# Minibinder substitutions against a bacterial ribosomal protein L11 methyltransferase-like protein

The target is a bacterial ribosomal protein L11 methyltransferase-like protein, or possibly one domain of it.

Target sequence: MAKSIKYNNDNISKYFKENRVRWDQFYKSEKEVIEKAWPQGNPKVLDIGCGCAGLGLALKERFDHNNYIGIEINAQAATIAKEIYPGALIIEEDFLLLNHPSIQENSFDIVFSLSCIDWQLNFEILLQKAWSMVKEDGFFIASFRITNSETVNDIKKSYQYINYEGLSEGEIAPYVILNSKELIHHFEKLGAGDIFAYGYYGAPSKTARAPYDQLCFGVLAVKKPKKEITQFKREFLLPDEIRQAMTSLF

Starting binder sequence: SRFKNDQELFDYLDEAFQELQPENHDEMVAINLAMAEAKNKGERDKVKKRFRALKDGASPEEQATMKEILEALVDYGVEVFEELLAEM

Every structure and binding outcome here comes from prediction, and none has been measured.

## Where helix 1 meets helix 2

Round 1 tests Glu23Trp in the starting design, the first reference, and is predicted to be severely damaging. Glu23, early in binder helix 2, hydrogen-bonds to target Tyr175 and the backbone of Ser205 while resting against Ser205 and Phe217. Tryptophan keeps the latter contacts and adds target Pro204, but loses the hydrogen bonds. Extra nonpolar surface seems a poor trade for a well-placed carboxylate.

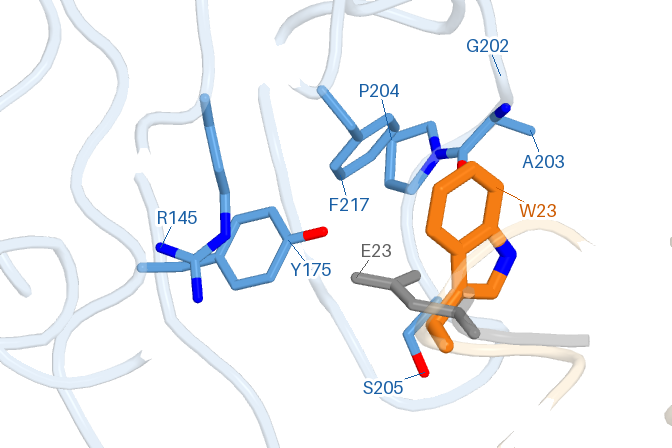
Glu23Trp near target Tyr175, Pro204, Ser205 and Phe217, with the old side chain in gray, the new one in orange and target residues in blue. Only one of the repeated predictions is pictured each time, with dashes for its possible hydrogen bonds; the description keeps to bonds found in a majority of the models.

In round 2, Gln18Glu is predicted to weaken binding sharply. Gln18, in binder helix 1, hydrogen-bonds to the backbone of target Asp24, whereas glutamate forms a salt bridge with target Lys31 instead. Binder Phe81 gains contact with target Ile12, but binder Gln21 loses its bond to the target Tyr201 backbone. An amide can donate a hydrogen bond and a carboxylate cannot, which may matter more here than the new charge pair.

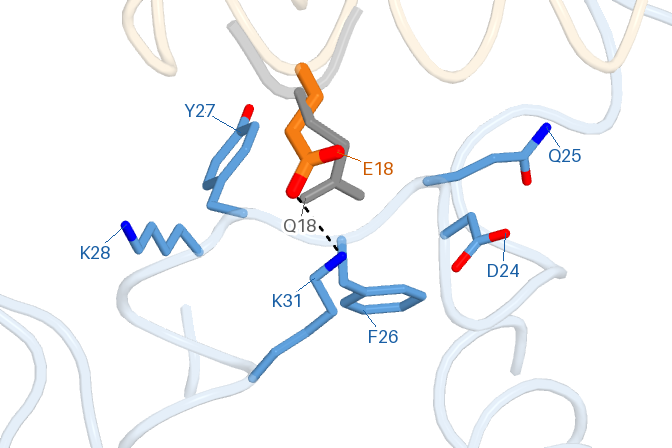
Gln18Glu with target Asp24, Lys28 and Lys31.

## Along helix 2

Round 3, Leu33Glu, is predicted to be beneficial and becomes the reference. Leucine lies against target Ser13, Phe16 and Lys17, and glutamate keeps only Phe16 and Lys17. Farther away, binder Glu23 gains a salt bridge with target Arg145, and binder Gln21 trades its bond to target Tyr201 for one to the Ala203 backbone, also meeting Gly202. An acid may suit the neighbourhood of Lys17, though Glu33 forms no salt bridge with it, so the benefit could also come from the distant adjustments.

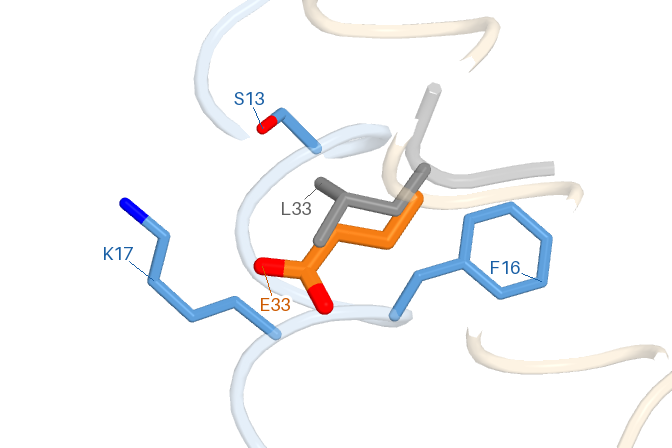
Leu33Glu with target Ser13, Phe16 and Lys17.

Glu37Ser, in round 4, gives a poorer predicted binder. One turn further along the helix, binder Glu37 hydrogen-bonds to target Ser13 and pairs with Lys17. Serine only grazes Ser13, apparently lacking both the reach and the charge for this job.

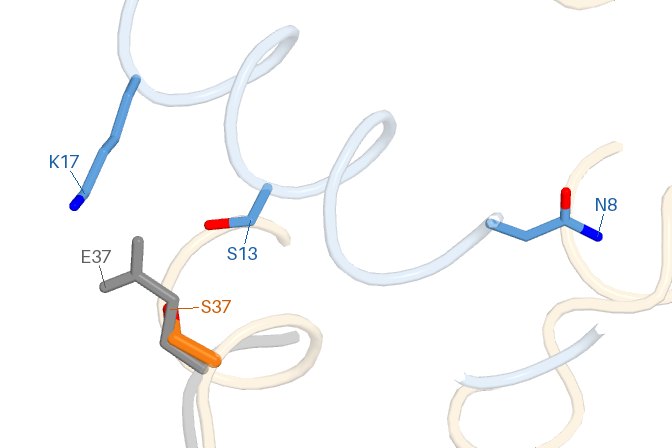
Glu37Ser with target Asn8, Ser13 and Lys17.

Round 5 brings His25Ser, which is predicted to be strongly deleterious. Binder His25 rests against target Tyr27, and with serine the complex can no longer be modelled reliably. The loss of a ring that covers the tyrosine is a plausible cause, but there are no dependable new contacts to check it against.

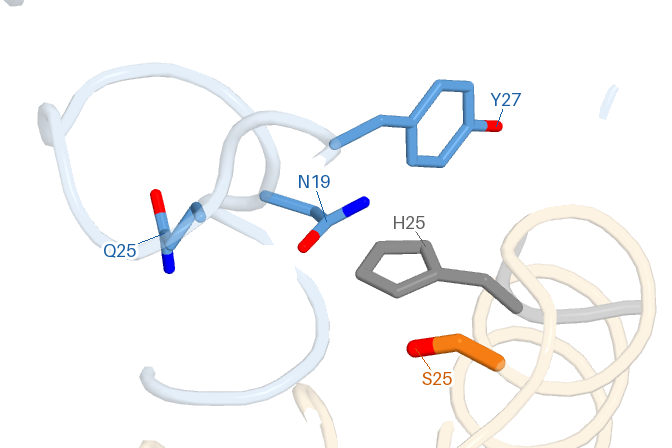
His25Ser with target Asn19, Gln25 and Tyr27.

## The patch at target Ile12 and Tyr15

In round 6, Tyr76Lys is predicted to weaken binding. Tyr76, in binder helix 4, leans on target Ile12, while lysine finds no lasting partner on the target. A flexible, charged side chain probably covers this hydrophobic residue less well than an aromatic ring.

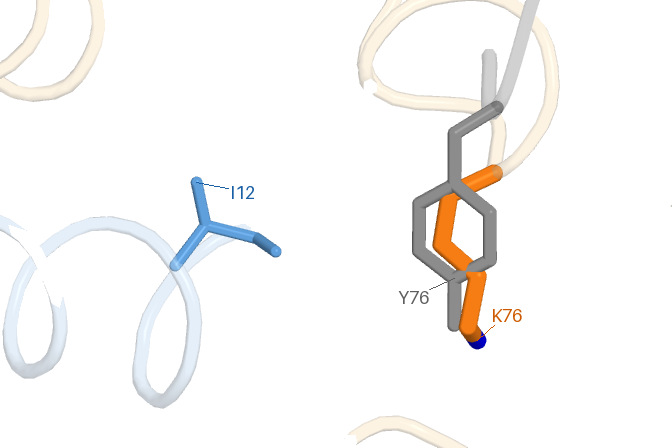
Tyr76Lys beside target Ile12.

Leu9Ile follows in round 7 and is predicted to be damaging. Leu9, in binder helix 1, just brushes target Ile12. Isoleucine makes no consistent contact, and neighbouring binder Phe10 also loses its hold on Ile12. The two isomers are equally large, so the cost may come from branching nearer the backbone, which changes local packing.

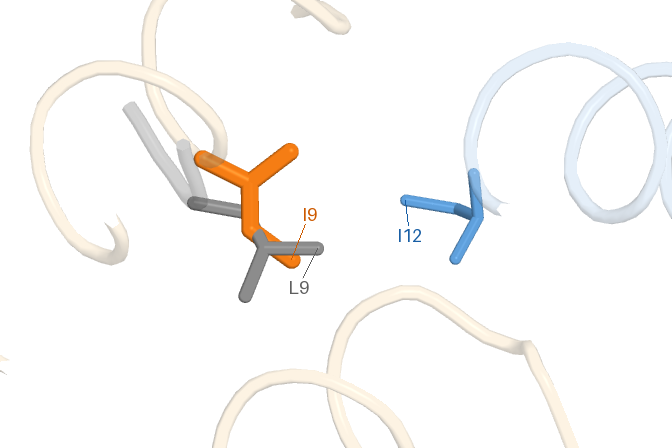
Leu9Ile beside target Ile12.

Round 8 tests Leu13Pro, a far poorer predicted binder. Binder Leu13 sits against target Tyr15, and the proline variant has no trustworthy docked arrangement. Proline lacks the backbone NH that a helix needs, so it may distort helix 1 as well as remove leucine's fit against the ring.

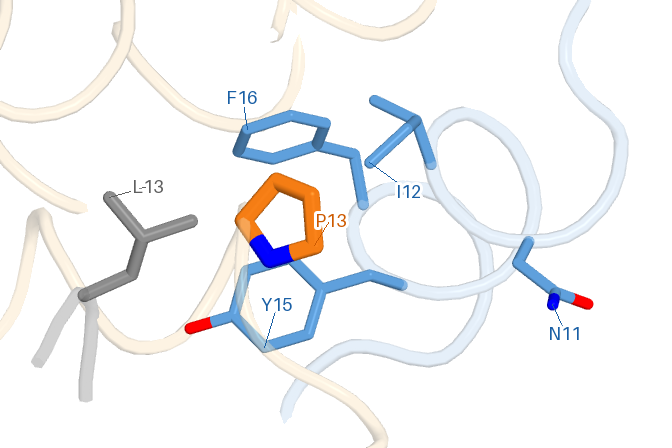
Leu13Pro, with the variant overlaid on the earlier design's pose, near target Ile12, Tyr15 and Phe16.

## The turn into helix 2

In round 9, Gln21Asn is predicted to strengthen binding, so the reference now carries Leu33Glu/Gln21Asn. Gln21, in the binder loop before helix 2, touches target Gly202 and hydrogen-bonds to the Ala203 backbone. Asparagine, one methylene shorter, gives these up and settles against target Tyr200 and Phe217. The compact amide may fit this aromatic surface well enough to outweigh the lost bond.

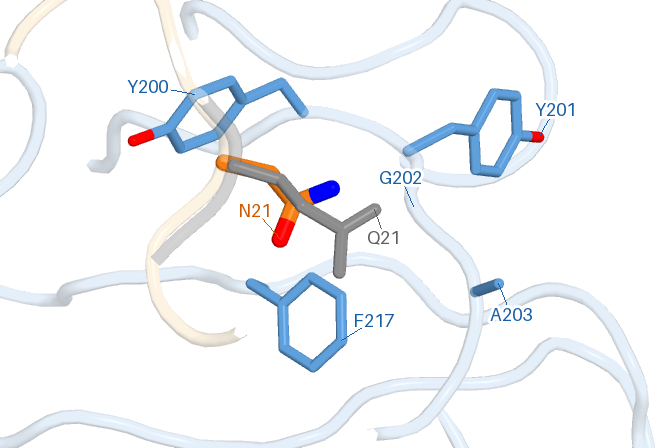
Gln21Asn with target Tyr200, Gly202, Ala203 and Phe217.

Round 10 repeats Glu23Trp on the new reference, and it is again predicted to be severely damaging. Binder Glu23 now has its salt bridge to target Arg145, alongside hydrogen bonds to Tyr175 and the Ser205 backbone. With tryptophan, the binder's placement becomes uncertain. As in round 1, a bulky neutral ring seems unable to serve these polar partners.

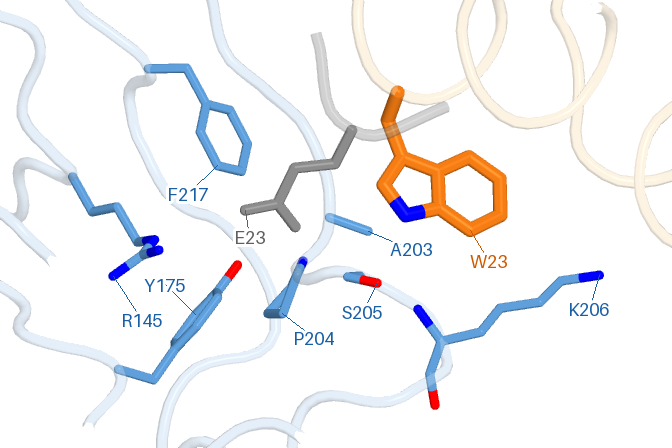
Glu23Trp with target Arg145, Tyr175, Ser205 and Phe217.

Pro22His, in round 11, is predicted to weaken binding greatly. Pro22 opens binder helix 2 and nestles among target Tyr27, Tyr200 and Phe217. Histidine still touches Tyr27 and Phe217 and forms backbone hydrogen bonds with both tyrosines, but no longer packs against Tyr200. Proline's compact, rigid ring may both fit this cluster and fix the start of the helix in a way that added bonds cannot replace.

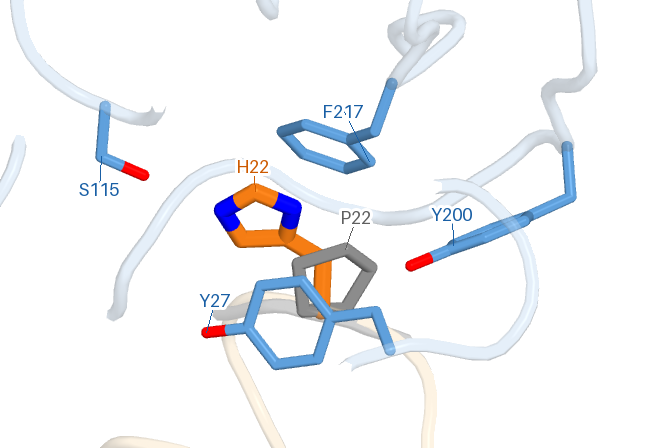
Pro22His with target Tyr27, Tyr200 and Phe217.

## Helix 1 and the loop after helix 4

Round 12 tries Leu13Tyr, which is predicted to be strongly deleterious. Leucine's contact with target Tyr15 gives way to a complex too uncertain to interpret. Tyrosine is compatible with a helix, so backbone distortion is unlikely to explain both this result and that of proline. Together they suggest a need for leucine's particular size and shape.

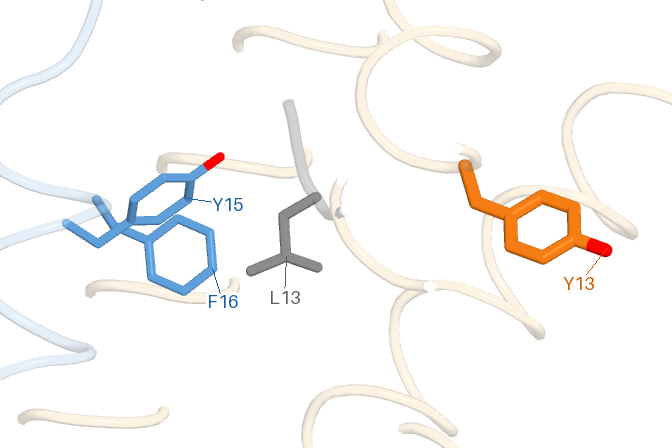
Leu13Tyr, with the variant overlaid on the earlier design's pose, near target Tyr15 and Phe16.

In round 13, Gly77Leu yields a much poorer predicted binder. Gly77, in the binder loop after helix 4, has no persistent target contact. Leucine reaches target Ile12, and binder Leu9 packs there too, but binder Val78 and Phe81 both lose that residue. Binder Glu37 also loses its hydrogen bond to target Ser13. The new side chain appears to displace existing contacts, and the loop may need backbone angles that glycine adopts most easily.

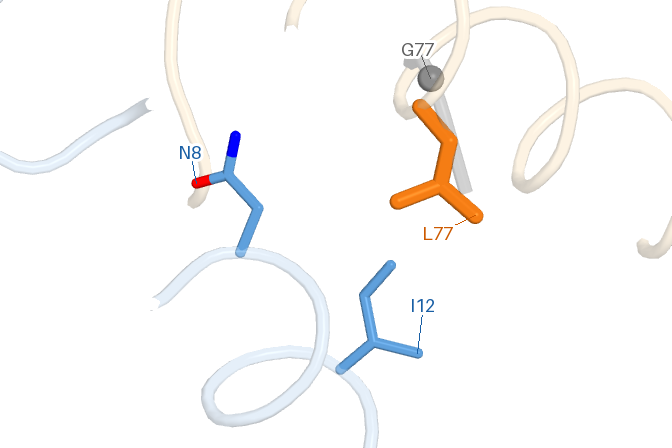
Gly77Leu with target Asn8 and Ile12.

## The first turn of helix 2

Pro22Asp, in round 14, is predicted to be highly damaging. Aspartate stays against target Tyr27 and Tyr200 and hydrogen-bonds to Tyr200 through both backbone and side chain, but lets go of Phe217. Binder Gln18 also gains a bond to the target Phe26 backbone. As with histidine, extra hydrogen bonds do not seem to compensate for proline's rigidity and its contact with the whole aromatic cluster.

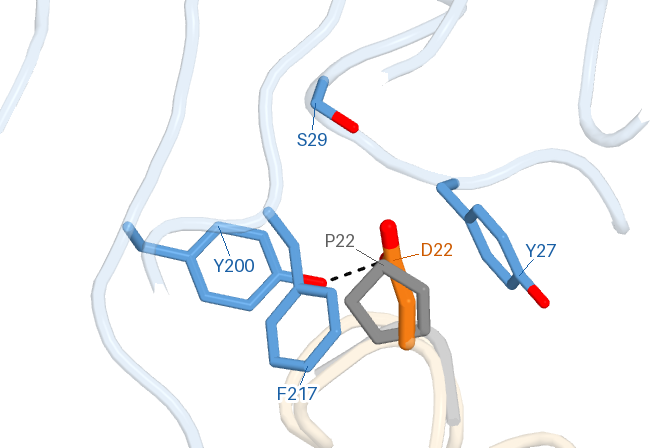
Pro22Asp with target Tyr27, Tyr200 and Phe217.

Round 15 makes the conservative substitution Glu23Gln, and predicted binding weakens sharply. Glutamine remains against target Ser205 and Phe217, but the Arg145 salt bridge and the hydrogen bonds to Tyr175 and Ser205 disappear. Binder Asp14 also loses packing with target Asp24, as does binder Pro22 with target Phe217. Because glutamine is nearly the same shape as glutamate, this round points most clearly to the charged carboxylate itself.

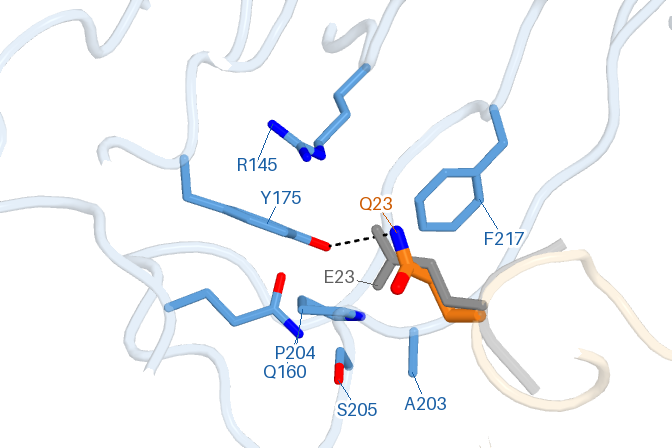
Glu23Gln with target Arg145, Tyr175, Ser205 and Phe217.

In round 16, Asp26Glu is predicted to be strongly deleterious. Binder Asp26 lies against target Tyr27 and hydrogen-bonds to it, whereas glutamate only skims Tyr27 and target Ser115. The charge is unchanged, so the extra methylene probably carries the carboxylate past the position needed for that bond.

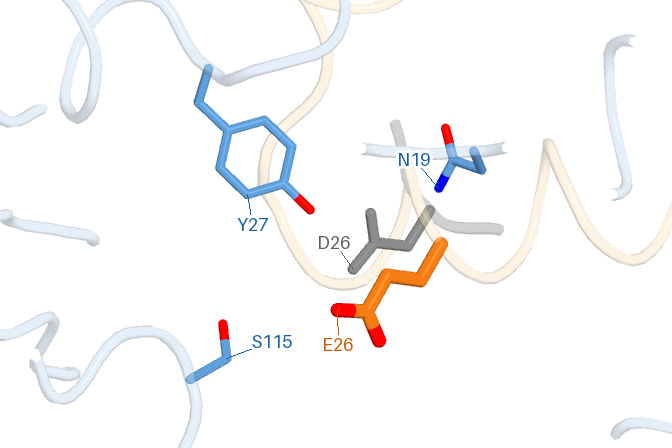
Asp26Glu with target Asn19, Tyr27 and Ser115.

Glu23Leu, tested in round 17, is a far poorer predicted binder. No reliable binding geometry emerges, so its contacts cannot be read. Leucine can neither pair with target Arg145 nor accept side-chain hydrogen bonds from Tyr175 and Ser205. Like tryptophan and glutamine it lacks the negative charge, which is the simplest explanation common to all three.

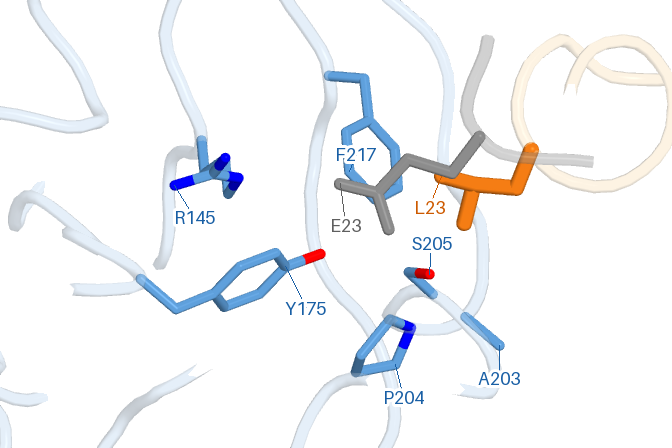
Glu23Leu with target Arg145, Tyr175, Ser205 and Phe217.

Round 18 tests Pro22Leu, which is predicted to weaken binding severely. Leucine forms backbone hydrogen bonds with target Tyr27 and Tyr200, but of proline's aromatic partners it packs only against Tyr27. Binder Asp26 loses its packing with Tyr27, and relief of a like-charge approach between binder Asp14 and target Asp24 does not offset the damage. Hydrophobicity alone therefore seems insufficient, since leucine, like histidine and aspartate, leaves part of the cluster uncovered.

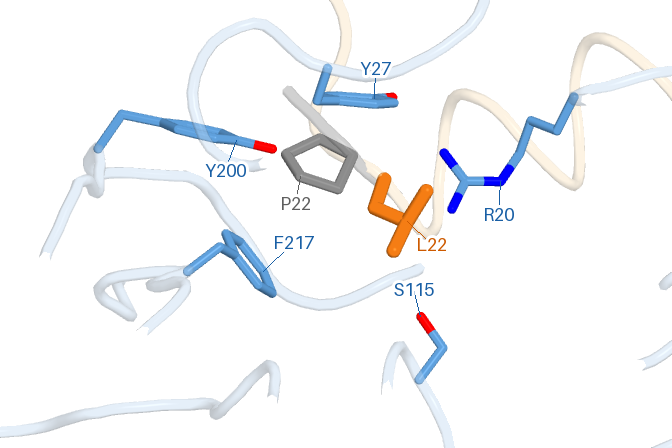
Pro22Leu with target Tyr27, Tyr200 and Phe217.

## The complete interface

The best design is the round 9 reference, Leu33Glu/Gln21Asn. It is a much better predicted binder than the starting design, and its interface is modelled with confidence.

Final binder sequence: SRFKNDQELFDYLDEAFQELNPENHDEMVAINEAMAEAKNKGERDKVKKRFRALKDGASPEEQATMKEILEALVDYGVEVFEELLAEM

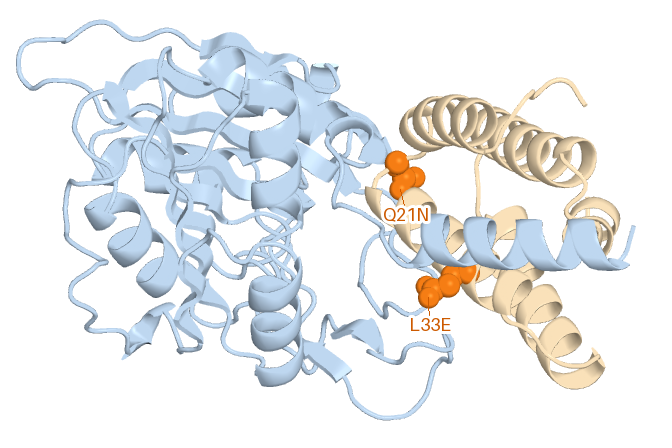
The whole final complex, with the target in pale blue, the binder in pale orange and the side chains changed by Leu33Glu/Gln21Asn as orange spheres.

## What this target wants from a binder

The predictions favor a precise fit around the start of binder helix 2. Position 23 calls for glutamate, whose carboxylate engages target Arg145, Tyr175 and the Ser205 backbone. Position 22 calls for proline among target Tyr27, Tyr200 and Phe217, and position 21 does better with asparagine than glutamine against the last two. Target Tyr27 is also served by the ring of binder His25 and the short acid of Asp26. Nearby, binder position 18 prefers an amide that can bond to the target Asp24 backbone.

At the target helix spanning Ile12 to Lys17, the predictions favor nonpolar cover flanked by acids. Binder Leu13 fits target Tyr15, while Phe10, Leu73, Val78 and Phe81 gather around target Ile12, with Leu9, Tyr76 and Gly77 best left as they are. Glutamate is preferred at binder positions 33 and 37, near target Lys17. Binder Asp14, which pairs with target Arg22, and Phe17, Val29 and Asn32, which meet target Phe16, also contribute contacts, though their preferences are untested.

The substitutions to avoid, by these predictions, are those that neutralize Glu23, replace Pro22, shrink His25 or Glu37, lengthen Asp26, charge position 18, reshape Leu13 or crowd the loop at Gly77. A new hydrogen bond, salt bridge or hydrophobic contact is no guarantee of better predicted binding when it comes at the expense of an existing fit.